# Replacing residues in a nanobody against a DUF2787 family protein

The target, a DUF2787 family protein from Psychromonas: MNIKLNKSSLNVSSKLLKQLNKQIELNGVTDEDSEITINFRDLSYSAKEGGYHPVEISMRKDLFTSNWDLLYITDFAFYGLHYPELCMEFDFNFELKAFFMINCGSRSLSDSEVKGFYKLWQTSFISSLESDVFDEIEVSSY

The starting binder, a 114-residue nanobody (VHH): DVQLQESGGGLVQAGGSLRLSCAASGSISSFKIMGWWRQAPGKEREFVARILKNGDTKLADSVKGRFTISIDSAENTLALQMNRLKPEDTAVYYCFAYRSSVYWGQGTQVTVSS

Modelled complex:
Amino acid sequence: MNIKLNKSSLNVSSKLLKQLNKQIELNGVTDEDSEITINFRDLSYSAKEGGYHPVEISMRKDLFTSNWDLLYITDFAFYGLHYPELCMEFDFNFELKAFFMINCGSRSLSDSEVKGFYKLWQTSFISSLESDVFDEIEVSSY
Amino acid sequence: DVQLQESGGGLVQAGGSLRLSCAASGSISSFKIMGWWRQAPGKEREFVARILKNGDTKLADSVKGRFTISIDSAENTLALQMNRLKPEDTAVYYCFAYRSSVYWGQGTQVTVSS
């Protein structure tokens, strides 16, 4: 199965959608599913050694159009001096139309600086996918 | 370039069993996802099963409880155990493997007679 996305507040690249559809297809997601979450991990990423941050992308089927809506795109990073923990670093929340960043207030997805950051992030994330940096990709659907 | 070779297909009576195997050039543990698709005459390809590097499995609803996907570490192969076969399972079965690109085998014919 391949999905189409409804228009959103941010310009989602066709390259990104192609990468998401690859995972959807390889993991046997069907048109009976109504929600998909894809989690990308570099298992070598640690607070000490660094690495590629985990990314989670979630989508829900729009029952009226049969297209899908992005729910969120979340990046995670280790924070803390003595006992680092994996926390949300930033989140593009399409349901709330808001951008969240750790230790900051929210900003609108319509904000030009948020759109600029998304464009840079998306280019970098696509490059990471094409370079095979994530060694574990988990797909959940129901 | 990764090469995949399926084996174990053939003709079997309804209710019977077959075990398909998929051998890959190089280490099978290097793949993030391995699995099986099938295509019956005049039908679109359909997902059968996949196994993740961490051992998690998923099977299509149509084969759940009858088929088992596994990795055979001793033989360095992916396997599909097919039990209680039905005529509806008649198809060409394709192995696939993924790490940065998707690789497909040539397919093996499974025919289930009534």

Residues are numbered sequentially along each chain, not by an antibody scheme. All structures and binding effects were computed, and none was measured.

## The site

The target offered a helix bearing K22, Q23, E25, L26 and N27, the loop after it, and an acidic stretch including D132, D135, E136 and E138.

Binder I33 in CDR1 and F96, Y98 and V102 in CDR3 surrounded target L26. In CDR2, R50 hydrogen-bonded to target N27, while K32 in CDR1 formed a salt bridge with target D132. From the framework, W37 lay against target E25, and F47 against target N27 and G28.

Each trial modified the best design so far, called the reference.

## Trial 1: R50K, Y98M, R99D and S100A

Binder R50 hydrogen-bonded to target N27, and Y98 lay against target K22 and L26 while hydrogen-bonding to Q23. Binder S100 rested on target D132, which R99 only grazed. Against the reference, this variant lost heavily on predicted affinity. It had no reliable bound structure, and the loss could not be assigned to one replacement.

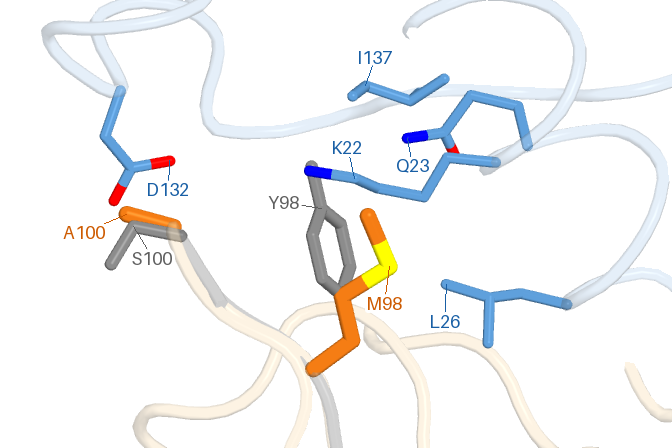
Y98M and S100A, overlaid on the reference pose near target K22, Q23, L26 and D132, with old side chains gray, new ones orange and target residues blue. Each close-up shows one of several predicted models, with close polar atoms joined by dashes; some don't hold up in repeat predictions, and the text doesn't count them.

## Trial 2: I33L, L52Y, K53R and S100R

Binder I33 touched target L26, and S100 touched target D132. In CDR2, L52 brushed target N27 and K53 had no lasting contact. The predicted change in binding was an increase, and this variant became the reference.

L33 and R100 kept their predecessors' contacts. Y52 hydrogen-bonded to target N27 and the V139 backbone and leaned on E138, while R53 bonded to the target's D135 backbone. Reaching the target strand probably helped, although no replacement was tested alone.

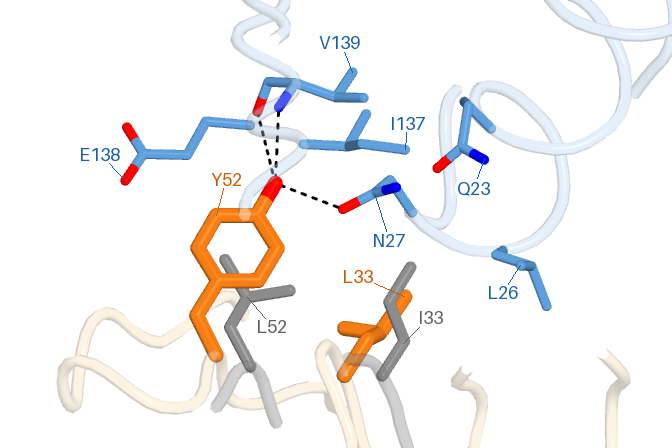
L52Y and I33L beside target L26, N27, E138 and V139.

## Trial 3: L33S, Y52E, R53I and F96Y

Binder L33 and F96 touched target L26, while Y52 and R53 held the target strand. These replacements were predicted to make binding much worse, and no dependable pose emerged. Added polarity around a leucine and a negative charge near target E138 may both have contributed.

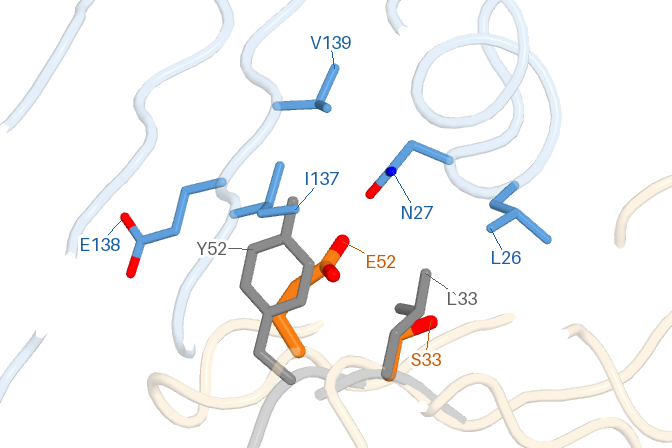
Y52E and L33S, overlaid on the reference pose near target L26, N27, E138 and V139.

## Trial 4: Y98M

Binder Y98 spanned K22, Q23 and L26 on the target helix. In the model, Y98M alone appeared highly detrimental to binding, leaving the binder's placement uncertain. Methionine is hydrophobic but has neither a flat ring nor a hydroxyl, so hydrophobicity alone was apparently insufficient.

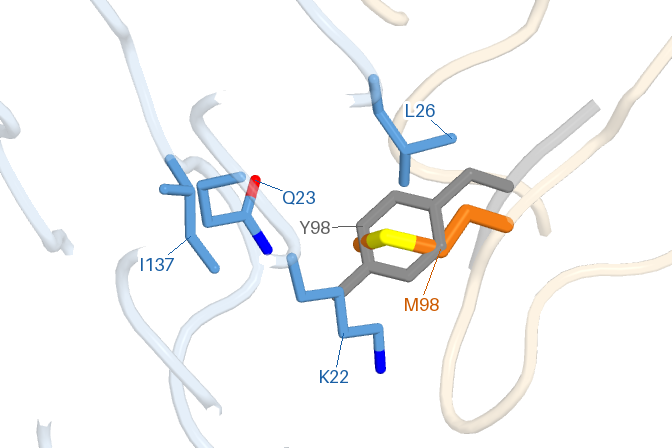
Y98M beside target K22, Q23, L26 and I137.

## Trial 5: S101E

Binder S101, in CDR3, had no persistent target contact. S101E beat the reference on predicted affinity and was carried forward. E101 had no persistent contact either, so the contacts did not explain the gain.

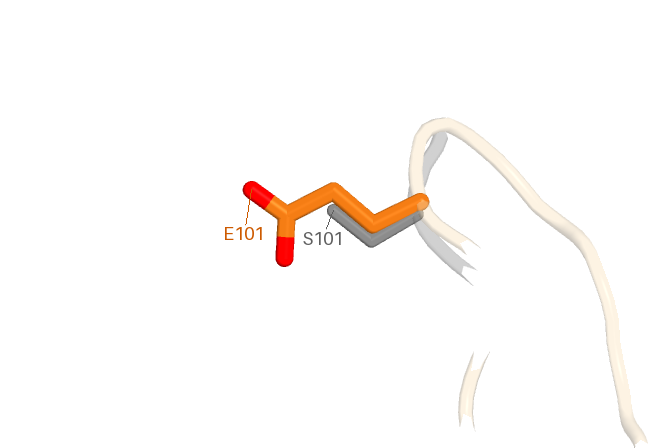
S101E, with no target residue near enough to draw.

## Trial 6: F96W

Binder F96 rested against target L26. The computed effect of F96W was a large decrease in binding. W96 still touched that leucine, so no lost contact accounted for the result, but the larger ring may have fitted poorly.

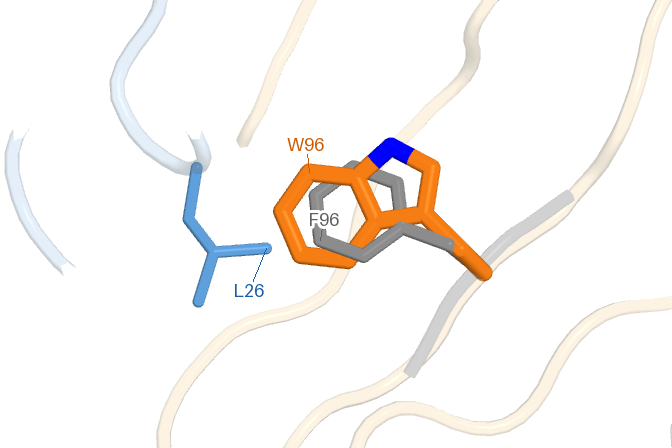
F96W beside target L26.

## Trial 7: L33F

In the current reference, binder L33 only grazed target L26 and N27. L33F was predicted to make the nanobody bind worse.

F33 pressed more fully against both, and binder K32 gained contact with target I137. However, binder K32 and K58 lost their hydrogen bonds to the target backbone at F134 and N27, respectively, and binder F96 lost contact with target L26. The ring seemed to improve its own packing at its neighbors' expense.

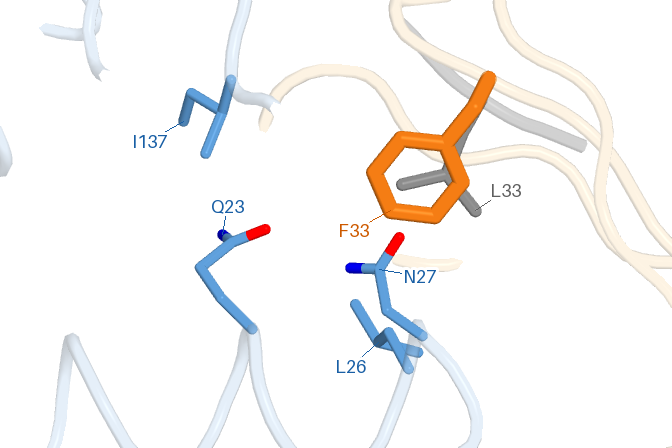
L33F beside target Q23, L26, N27 and I137.

## Trial 8: K32T, K58Y, Y98N and R99A

Binder K32 paired with target D132, which R99 brushed, and Y98 lay on the target helix. In CDR2, K58 hydrogen-bonded to target S141 and the backbone of N27 and G28. The combination appeared severely detrimental to predicted binding and gave no trustworthy pose. It plausibly removed several anchors at once.

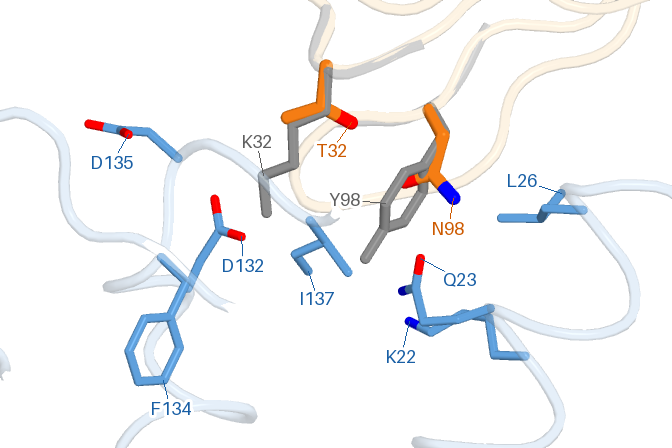
Y98N and K32T, overlaid on the reference pose near target K22, Q23, L26, D132 and D135.

## Trial 9: Y98P

Binder Y98 supplied packing against target K22 and L26 and a hydrogen bond to Q23. Y98P fell far behind the reference on predicted affinity, with no reliable complex. Proline probably could not reproduce those contacts, and its constrained backbone may also have distorted CDR3.

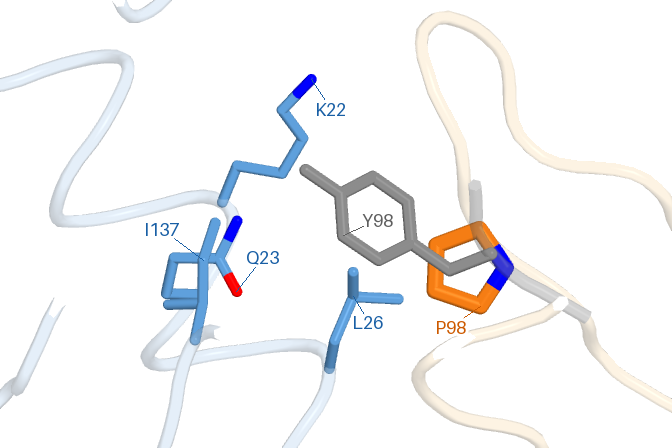
Y98P, overlaid on the reference pose near target K22, Q23 and L26.

## Trial 10: N54I

Binder N54, in CDR2, hydrogen-bonded to target E136 and E138. The modeled change in binding was a steep decrease. I54 touched target E136 but made neither bond, while binder Y52 gained packing and a backbone hydrogen bond at target I137. Those gains apparently could not offset replacing a hydrogen-bond donor with hydrocarbon beside the carboxylates.

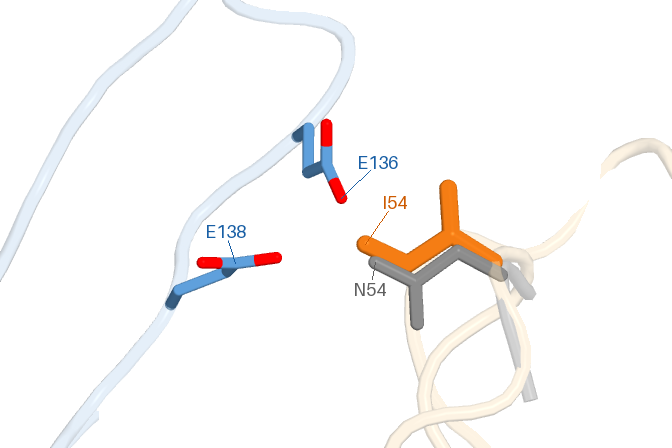
N54I beside target E136 and E138.

## Trial 11: D56N, K58T, F96Y and Y98Q

Binder D56, in CDR2, sat near the like charge of target E138. K58 bonded to target N27, G28 and S141, while F96 and Y98 met the target helix. The variant was expected to bind much worse and could not be placed reliably. Any relief of repulsion by D56N was presumably outweighed by the other replacements.

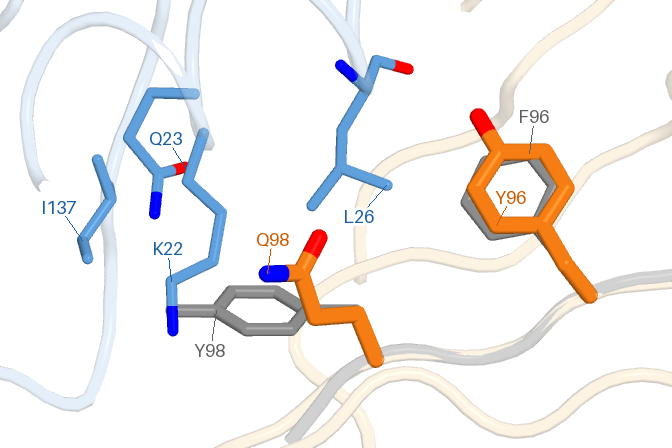
Y98Q and F96Y, overlaid on the reference pose near target K22, Q23 and L26.

## Trial 12: R53K, N54V, F96D and R100K

Binder R53 and N54 bonded to the target strand, and F96 touched target L26. Binder R100 rested on target D132 and made backbone-mediated hydrogen bonds with target K22 and E130. Together, the replacements appeared very harmful to modeled binding, and no convincing pose remained. A charge beside target L26 and the missing donor at binder position 54 were plausible causes, neither isolated here.

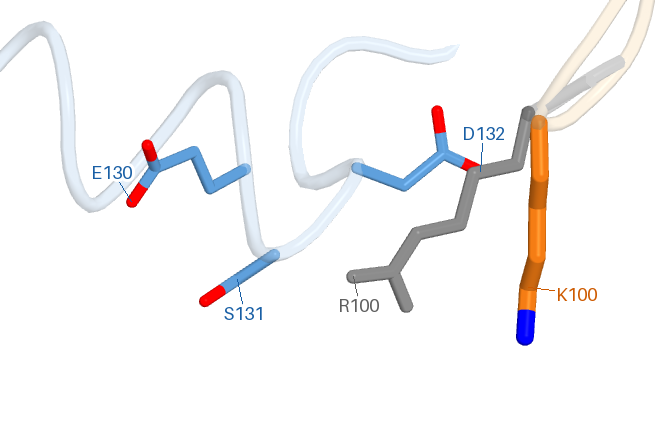
R100K, overlaid on the reference pose near target E130, S131 and D132.

## Trial 13: K32Y

Binder K32 formed a salt bridge with target D132, bonded to the F134 backbone and touched D135. K32Y lost to the reference by a wide margin on predicted affinity, and its contacts could not be determined. A bulky, neutral tyrosine probably could not stand in for a positive charge at this acidic patch.

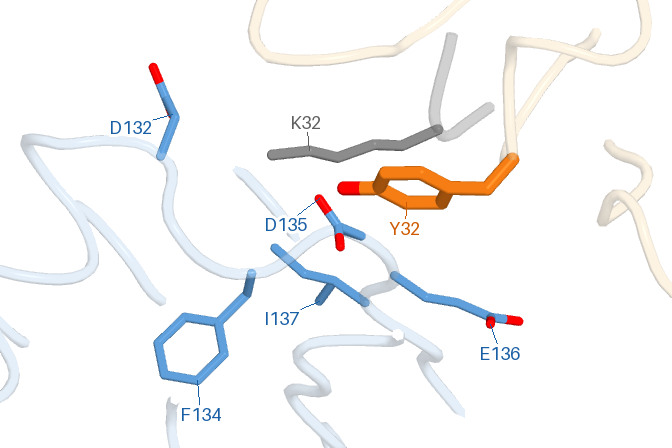
K32Y beside target D132, F134 and D135.

## Trial 14: Y98N

Binder Y98 covered target K22 and L26 and bonded to Q23. The predicted result of Y98N was a large drop in binding, without a dependable pose. Asparagine can form hydrogen bonds, but it likely lacked the reach and packing surface of tyrosine.

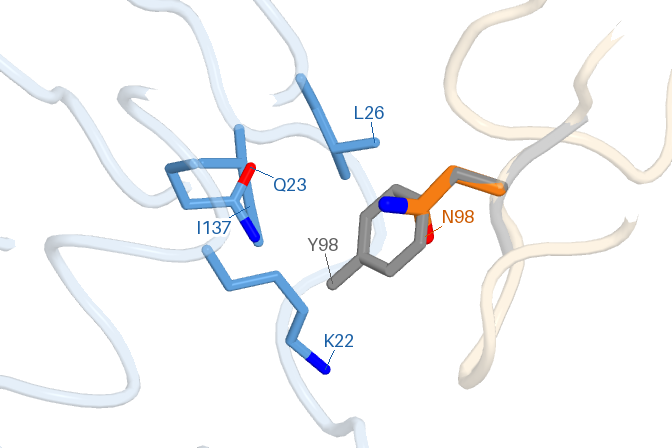
Y98N beside target K22, Q23, L26 and I137.

## Trial 15: F96L

Binder F96 belonged to the hydrophobic cluster around target L26. F96L was predicted to make the nanobody bind better, and the variant became the reference. L96 kept the same contact. Taken with F96W, this suggested that a smaller nonpolar side chain fitted the space more comfortably.

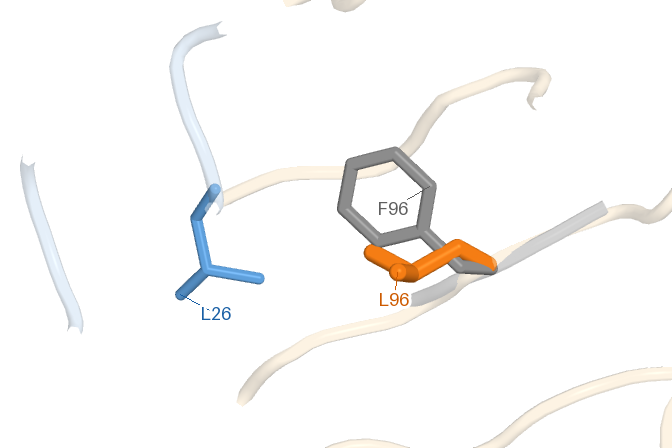
F96L beside target L26.

## Trial 16: L96E

Binder L96 now lay against target L26. L96E appeared strongly detrimental to computed binding and gave no reliable structure. Glutamate is similar in size to leucine, so the likely cost was stripping water from a charge to place it against hydrocarbon.

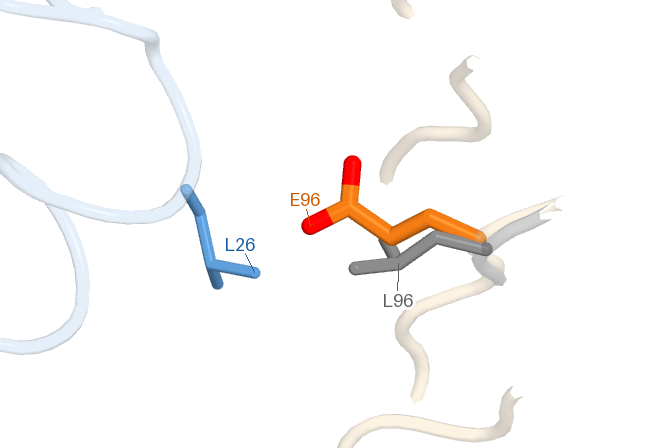
L96E, overlaid on the reference pose near target L26.

## Trial 17: L33K, R50F, Y52W and Y98R

Binder L33 and Y98 touched target L26, while R50 and Y52 hydrogen-bonded to target N27. The variant trailed the reference badly on predicted affinity, and its pose was uncertain. Charges in the hydrophobic cluster and altered partners for target N27 could each have hurt.

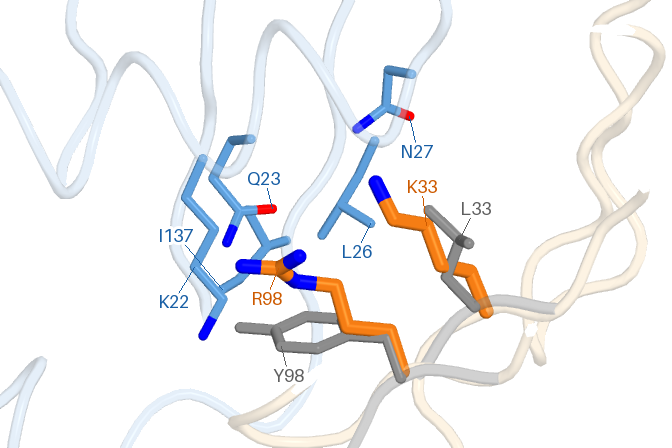
Y98R and L33K, overlaid on the reference pose near target K22, Q23, L26 and N27.

## Trial 18: N54H

Binder N54 bridged target E136 and E138 through hydrogen bonds. The predicted change in binding was essentially none, so the reference kept N54. H54 bonded to and packed against both glutamates, and binder D56 no longer sat close to target E138. The contrast with isoleucine suggested that hydrogen bonding mattered more here than exact shape.

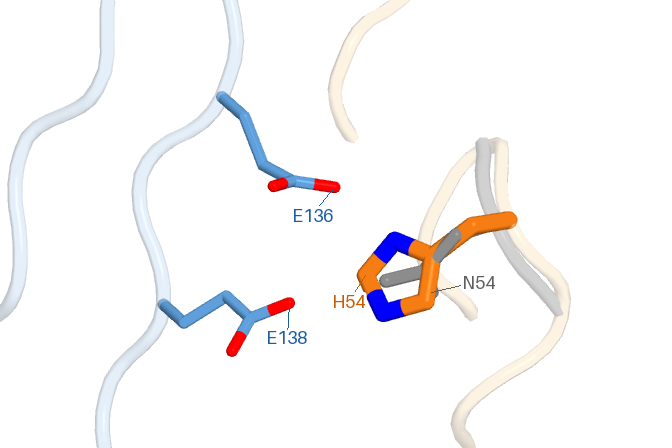
N54H beside target E136 and E138.

## The final design

The best design carried I33L, L52Y, K53R, F96L, S100R and S101E. It was predicted to bind far better than the start, with a confidently modeled interface.

Its sequence: DVQLQESGGGLVQAGGSLRLSCAASGSISSFKLMGWWRQAPGKEREFVARIYRNGDTKLADSVKGRFTISIDSAENTLALQMNRLKPEDTAVYYCLAYRREVYWGQGTQVTVSS

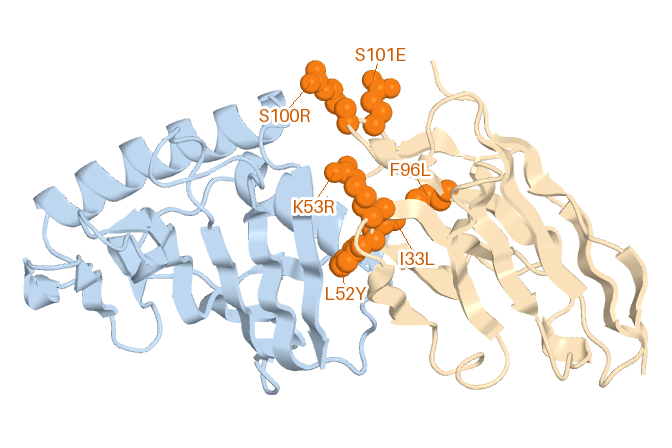
The final complex, with the target pale blue, the binder pale orange and side chains that differ from the start as orange spheres.

## What this target wants from a binder

Around target L26, the predictions favored moderately sized hydrophobic side chains, with leucine at binder positions 33 and 96. Beside them they favored Y98, which combined packing with a hydrogen bond to target Q23.

Along the target's acidic stretch, they favored a positive charge and hydrogen-bond donors: binder K32 facing target D132, and asparagine or histidine at binder position 54 facing target E136 and E138. Binder L33, Y52, R53 and R100 improved the prediction as a group, and E101 did so without a steady contact. Binder R50 and K58 supplied hydrogen bonds around target N27 but were never replaced alone.

The predictions argued against extra bulk at binder positions 33 and 96, a negative charge at 96, a nonpolar residue at 54, and giving up K32 or Y98.